# Tuning a nanobody loop against a KTSC domain protein

An aspartate in a target loop stood out at this binding site, a negative charge beside a patch rich in tyrosines and phenylalanines. The target was a KTSC domain-containing protein from an Acidobacteriota bacterium, and the binder was a 125-residue nanobody that met it mainly through CDR3, its third binding loop. All structures and outcomes here were computed, and none was confirmed by experiment.

Target sequence: MRLGTVTGSSLIKKVGFLGSQASQGTLRIEFYDTTLDFQKVPYQILRGLVTAKDKSAYYFKHIYGKFDYKEI

Starting nanobody: QVQLVESGGGLVQTGGSLRLSCAASGRTSSIAAVGWFRQAPGKEREFVSSIRWDDGRTFYANSVKGRFTISRDNAKNTVYLQMNSLKAEDTAVYYCAARRNLPGMRSHPRFYDYWGQGTQVTVSS

Backbone model:
């Protein structure tokens, strides 16, 4: 999975996505001290995260507690 | 709701030791992890250590690794921070914090839902 560096967040360093743009996939979020794979995430969640001005707020509103996950 | 009360702070000389306690009460079954943070005057609150409730895994900031040990009792309601080889830079208010959910950054205060009032640790040279 390729990870892209994001800017404008004190929490999130990199994000990546593996899956179909038309459905769901694995969203990898690399925080500064933890990396998590969120399962069965719609592609629009990735796009929202990448385009959000406040990526930390987006994470807490749309991702946190919403999907099953695995710690890498 | 979870309530956290710290105790064990005080004045100690460089090289000395202190043991902090964090007593949790209320809906303690909702706790996923407990951490210690500290804040010196004029500085931001910084991560010290944490312990996961599910498997007992512990984590430490690099500045305290090898000197501090986090643990909890078998009743799962009290967490301890054993602080050895104390230095002047360890002087701060120490806060106990609890989080209900594990996904996210381990060391950032934003992921912690409940906070104690703090206990002062002062290390004199």
């Amino acid at each position: 999975m390729r990870l892209g560096t994001v800017t404008g967040s004190s929490l999130i360093k990199k994000v990546g996505f593996l899956g179909s743009q038309a459905s769901q996939g694995t969203l990898r979020i690399e925080f500064y001290d933890t990396t998590l794979d969120f399962q069965k995430v719609p592609y629009q969640i990735l796009r929202g995260l990448v385009t959000a001005k406040d990526k930390s707020a987006y994470y807490f509103k749309h991702i946190y507690g919403k999907f099953d996950y695995k710690e890498i | 709701q979870v309530q956290l009360v710290e105790s064990g702070g005080g004045l100690v000389q460089t090289g000395g030791s202190l043991r902090l306690s964090c007593a949790a009460s209320g809906r303690t079954s909702s706790i996923a992890a407990v951490g210690w943070f500290r804040q010196a005057p004029g500085k931001e609150r910084e991560f010290v250590s944490s312990i996961r409730w599910d498997d007992g895994r512990t984590f430490y900031a690099n500045s305290v690794k090898g000197r501090f040990t986090i643990s909890r009792d078998n009743a799962k309601n009290t967490v301890y921070l054993q602080m050895n080889s104390l230095k002047a830079e360890d002087t701060a208010v120490y806060y106990c914090a609890a989080r209900r959910n594990l996904p996210g950054m381990r060391s950032h205060p934003r992921f912690y839902d409940y906070w104690g009032q703090g206990t002062q640790v002062t290390v004199s040279s």

Residue numbers run sequentially along each chain and follow no antibody scheme. Each variant was built on the running best and compared with it.

1. P103E replaced a CDR3 proline that rested against target F38, Y64 and Y69 and made a backbone hydrogen bond to Y59. The variant scored above the starting design and became the running best. The glutamate kept those aromatic neighbours, reached target L36, and hydrogen-bonded to Y59 and the backbone of G65. The backbones of binder E103 and L102 also bonded to target Y69, while binder N101 lost its packing against target Y64. The richer hydrogen bonding probably explained the gain.

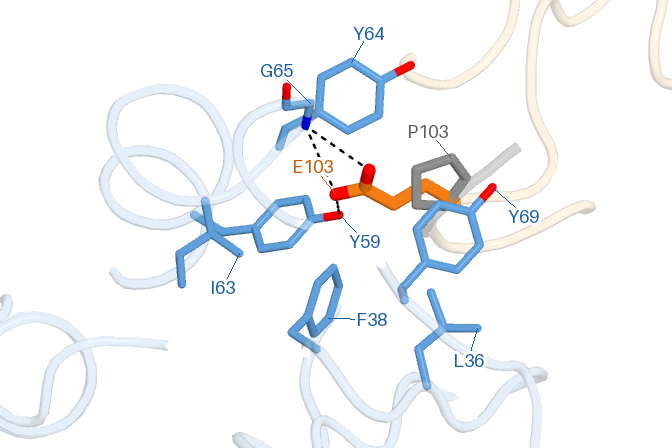
P103E among target F38, Y59, Y64, G65 and Y69, with the old side chain gray, the new one orange and target residues blue. Dashes in these pictures mark polar contacts in a single prediction; the text counts only contacts that most of the models share.

2. R52F put phenylalanine in place of a CDR2 arginine that formed a salt bridge with target E71. This variant was expected to be a stronger binder, and the substitution was carried forward. F52 had no lasting contact with the target, so the contacts did not explain the improvement.

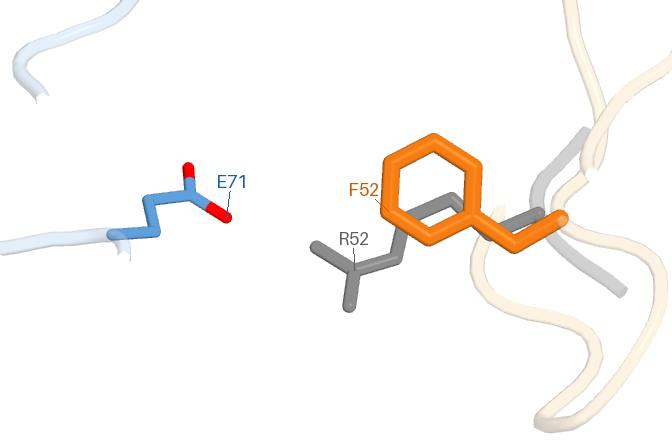
R52F beside target E71.

3. N101S shortened a CDR3 residue that hydrogen-bonded to target Y64. It scored far below the running best and was dropped. The nanobody could no longer be placed reliably on the target. Losing the hydrogen bond may have mattered in this sequence context, but there was no dependable structure to check.

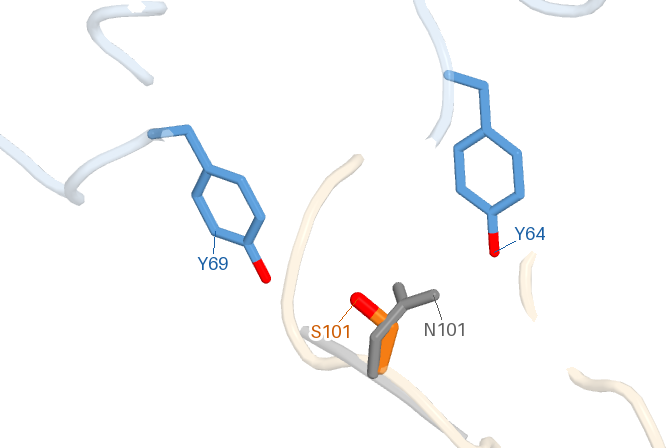
N101S near target Y64 and Y69, with the variant laid onto the earlier design's pose.

4. R100G removed a CDR3 side chain that made no consistent contact with the target. The result was about level with the running best, and R100 stayed. Glycine did not engage the target either, suggesting that this side chain contributed little to the interface.

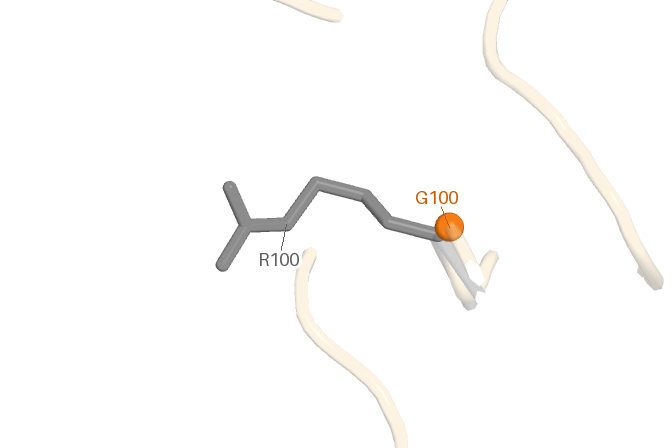
R100G, with no target residue near enough to be drawn.

5. R106N changed a CDR3 arginine that formed a salt bridge with target E71 and backbone-mediated hydrogen bonds with D33, the loop aspartate. A much weaker binder was expected, so R106 remained. No trustworthy bound arrangement emerged. Asparagine is short and neutral, and it probably could not link these acidic residues as arginine had.

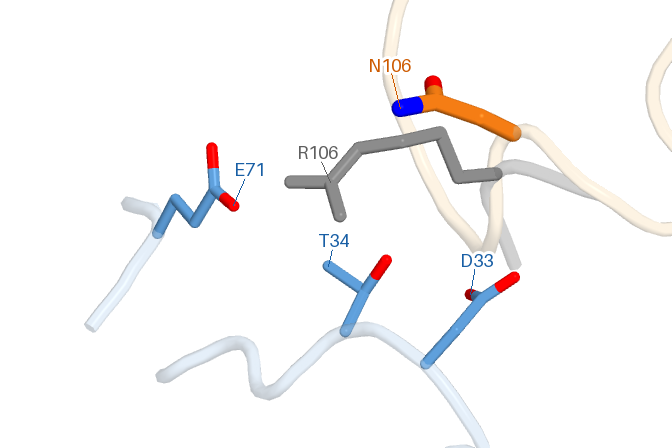
R106N superimposed on the earlier pose, near target D33, T34 and E71.

6. E103Y exchanged the CDR3 glutamate, which lay among the target's aromatic rings and bonded to Y59, G65 and Y69, for tyrosine. The variant scored below the running best and was set aside. Y103 packed against target F38, Y64, G65 and Y69 and found backbone-mediated bonds with Y59 and F67, but binder F111 lost contact with target Y64. The ring apparently fitted without making up for the glutamate's polar network.

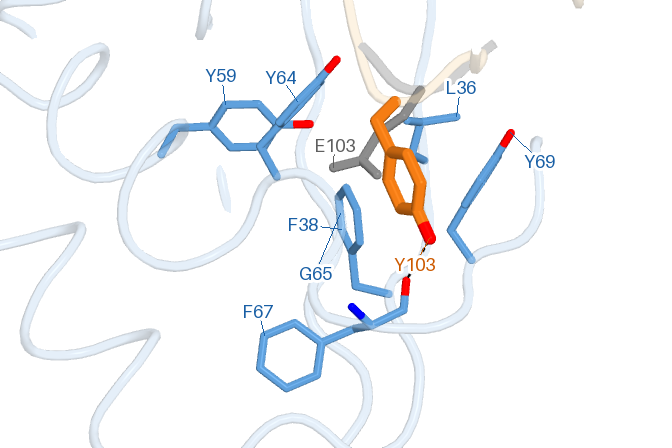
E103Y among target F38, Y59, Y64, G65, F67 and Y69.

7. N101S+D113V again replaced the asparagine bonded to target Y64, along with a CDR3 aspartate that had no stable target contact. The pair scored above the running best, and both substitutions were kept. S101 only grazed target Y64 and Y69, and V113 stayed off the interface. Since this differed from variant 3 only by D113V, the valine rescued the serine-containing design, perhaps by altering how the loop settled. The contacts offered no explanation, and D113V was never tried with N101 in place.

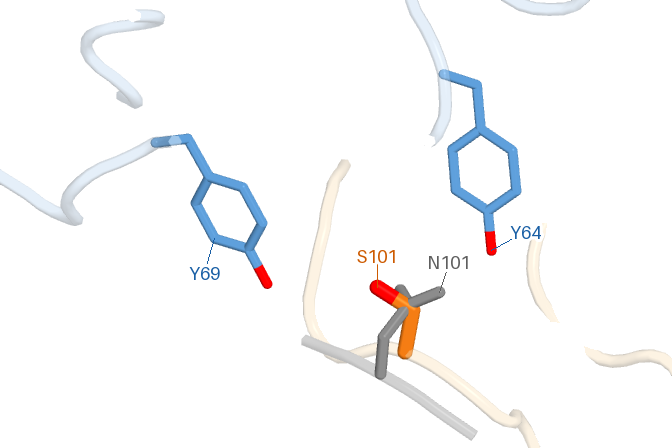
N101S next to target Y64 and Y69.

8. G104S added a side chain to a CDR3 glycine that lightly brushed target F31, T34, L36 and Y59. This design was expected to be a far weaker binder and was discarded. Its position on the target was uncertain. Serine may have crowded a tight space, or the loop may have needed backbone angles that glycine adopts more easily.

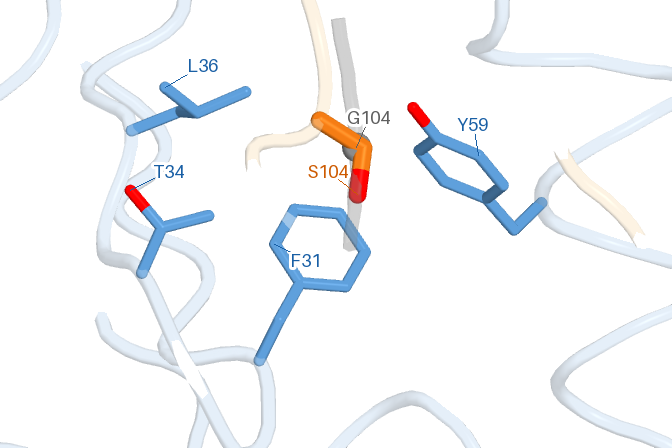
G104S overlaid on the earlier pose, amid target F31, T34, L36 and Y59.

9. S101N+E103P restored two starting CDR3 residues, replacing the serine that skimmed target Y64 and Y69 and the glutamate bonded to target Y59, G65 and Y69. It scored far below the running best, which stood. N101 now hydrogen-bonded to target Y69, binder L102 leaned on target Y64, and P103 resumed its original contacts. Loss of the glutamate's bonds would agree with variant 1, although the effects of the two substitutions could not be separated here.

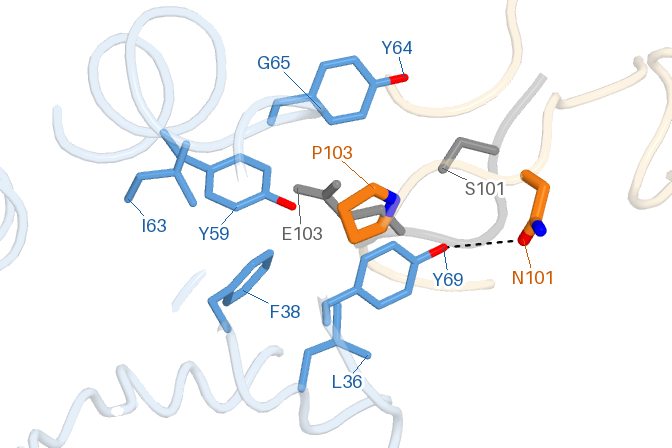
S101N+E103P with target F38, Y59, Y64, G65 and Y69.

10. S107T added a methyl group to a CDR3 serine that bonded to target D33 through both backbone and side chain. The prediction was essentially unchanged, and S107 was retained. Threonine made the same bonds, so keeping the hydroxyl was probably enough.

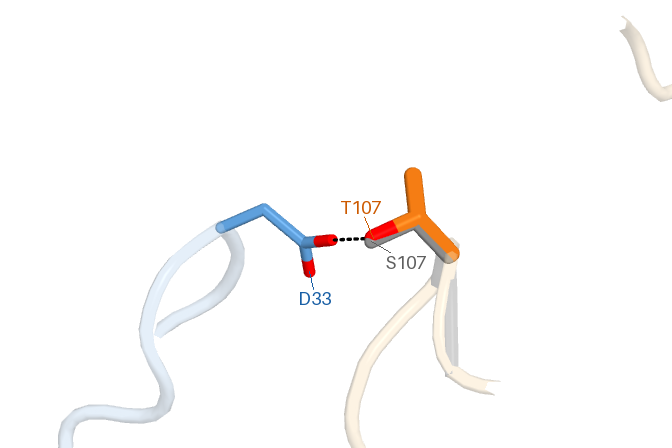
S107T beside target D33.

11. V34M+E103R altered a CDR1 valine with no regular target contact and reversed the charge of the glutamate bonded to target Y59, G65 and Y69. The variant was expected to be a weaker binder, and neither substitution was kept. M34 remained off the interface. R103 lay against target Y64, G65 and Y69, with backbone-mediated bonds to Y59 and F67. Binder R106 gained contact with target T34, while binder F111 lost target Y64. The resemblance to E103Y suggested trouble at position 103, but V34M could have contributed.

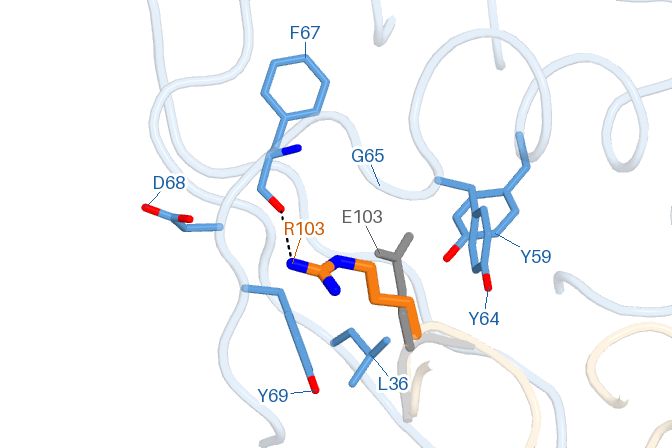
E103R among target Y59, Y64, G65, F67 and Y69.

12. H108I swapped a CDR3 histidine that sat against target L11 for isoleucine. It scored far below the running best and went no further. I108 still touched that leucine, so the contacts left the drop unexplained. Histidine's flat shape or polarity may have supported the loop in a way that a branched hydrocarbon could not.

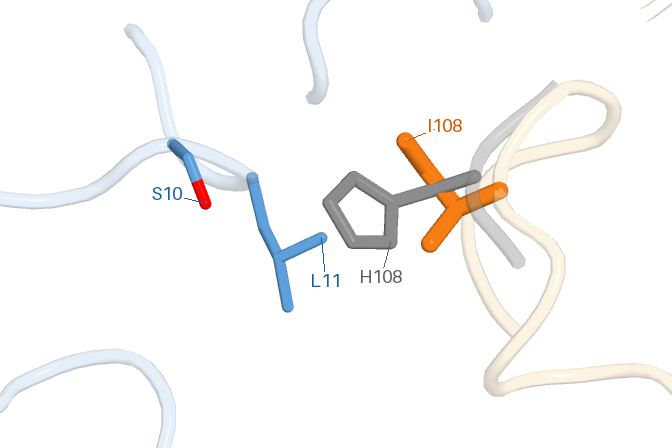
H108I near target S10 and L11.

13. L102V trimmed a CDR3 leucine that made only glancing contact with target Y69. The two designs scored about alike, leaving L102 in place. Valine brushed the same tyrosine, which suggested that either hydrophobic side chain could serve at this peripheral position.

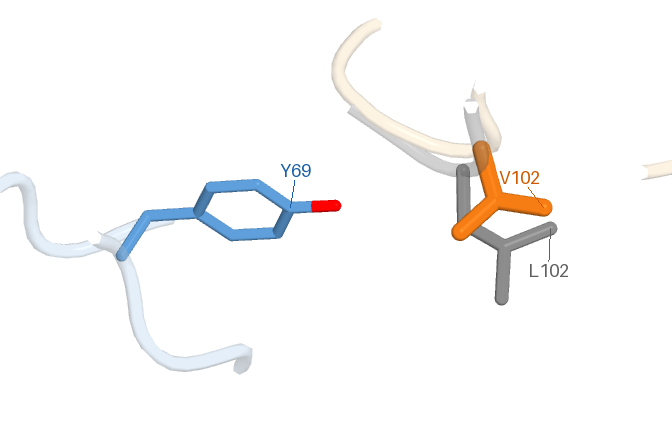
L102V next to target Y69.

14. F52N+M105V changed the CDR2 phenylalanine, which had no persistent target contact, and a CDR3 methionine nestled against target L11, F31, Y32 and D33. The result was expected to be a much weaker binder and was not adopted. The model found no convincing placement for it. Valine may have lacked methionine's reach and flexibility, but position 52 had already mattered without touching the target, so neither substitution could be singled out.

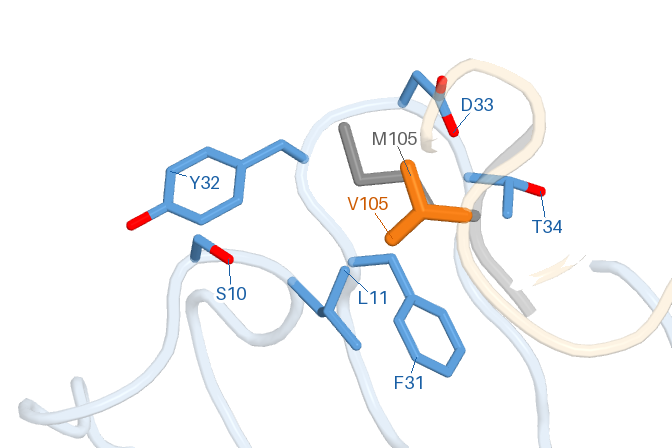
M105V mapped onto the earlier pose, near target L11, F31, Y32 and D33.

15. L102D+G104S replaced the CDR3 leucine that skimmed target Y69 and the glycine lying close to target F31, T34, L36 and Y59. The pair scored far below the running best and was rejected. No reliable complex was predicted. G104S alone had done similar damage, so this said little about aspartate at binder position 102.

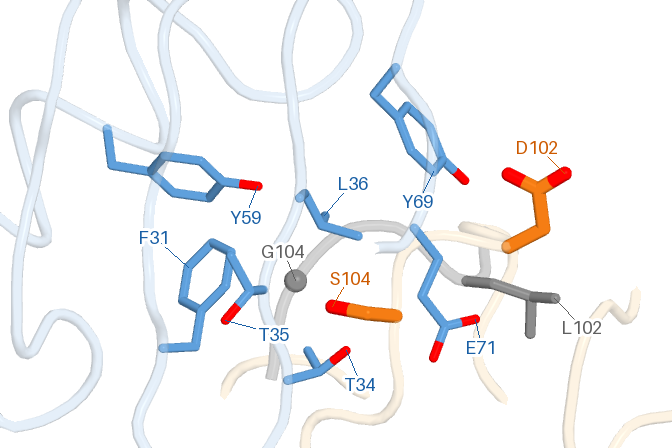
L102D+G104S laid onto the earlier pose, with target F31, T34, L36, Y59 and Y69.

16. R106K+S107R changed neighbouring CDR3 residues that both bonded to target D33, with the arginine also pairing with target E71. Predicted to be a far weaker binder, it left the running best unchanged. Its binding geometry was unresolved, despite the extra positive charge facing acidic residues. Lysine may have been a poor stand-in for arginine, or the bulky R107 may have disrupted the serine's close fit.

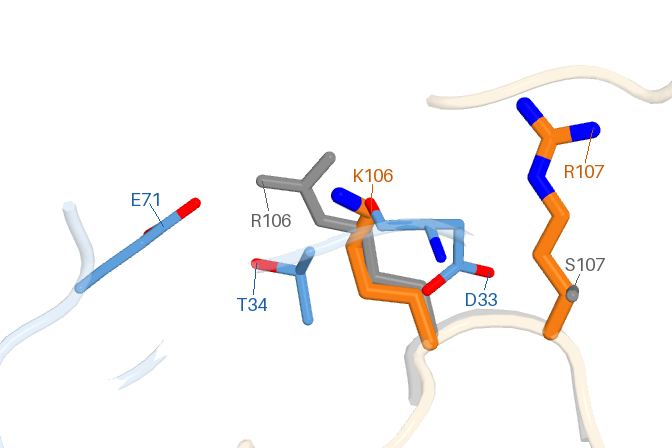
R106K+S107R superimposed on the earlier pose, beside target D33, T34 and E71.

The overall best was variant 7, carrying R52F+N101S+P103E+D113V. It was expected to be a far stronger binder than the starting nanobody, and its interface was predicted with confidence.

Final nanobody: QVQLVESGGGLVQTGGSLRLSCAASGRTSSIAAVGWFRQAPGKEREFVSSIFWDDGRTFYANSVKGRFTISRDNAKNTVYLQMNSLKAEDTAVYYCAARRSLEGMRSHPRFYVYWGQGTQVTVSS

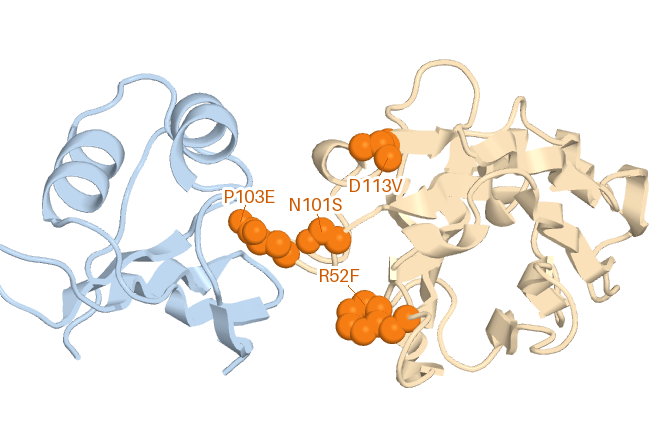
The whole final complex, with the target pale blue, the binder pale orange and the side chains changed from the start as orange spheres.

Against this target, the predictions favored a CDR3 that combined packing with well-placed polar groups. At binder position 103, glutamate did best of the residues tried, lying among the target's aromatic rings while bonding to Y59, G65 and Y69. The target's acidic D33 and E71 suited arginine at binder position 106 and a small hydroxyl residue, serine or threonine, at 107. R57 in CDR2 also paired with target E71 in the final model. Binder M105, H108 and F111 gathered around target L11, while binder R110 and F111 covered target F60, although positions 57, 110 and 111 were never varied.

The predictions also favored glycine at binder position 104, phenylalanine over arginine at 52, and serine at 101 only alongside V113. Positions 100 and 102 tolerated the single substitutions tried. The changes to avoid, by these models, were adding a side chain at 104, putting a bulky residue at 103, shortening R106 and trading H108 for isoleucine. Keeping a long, flexible methionine at 105 also looked prudent, though that evidence came only from a paired substitution.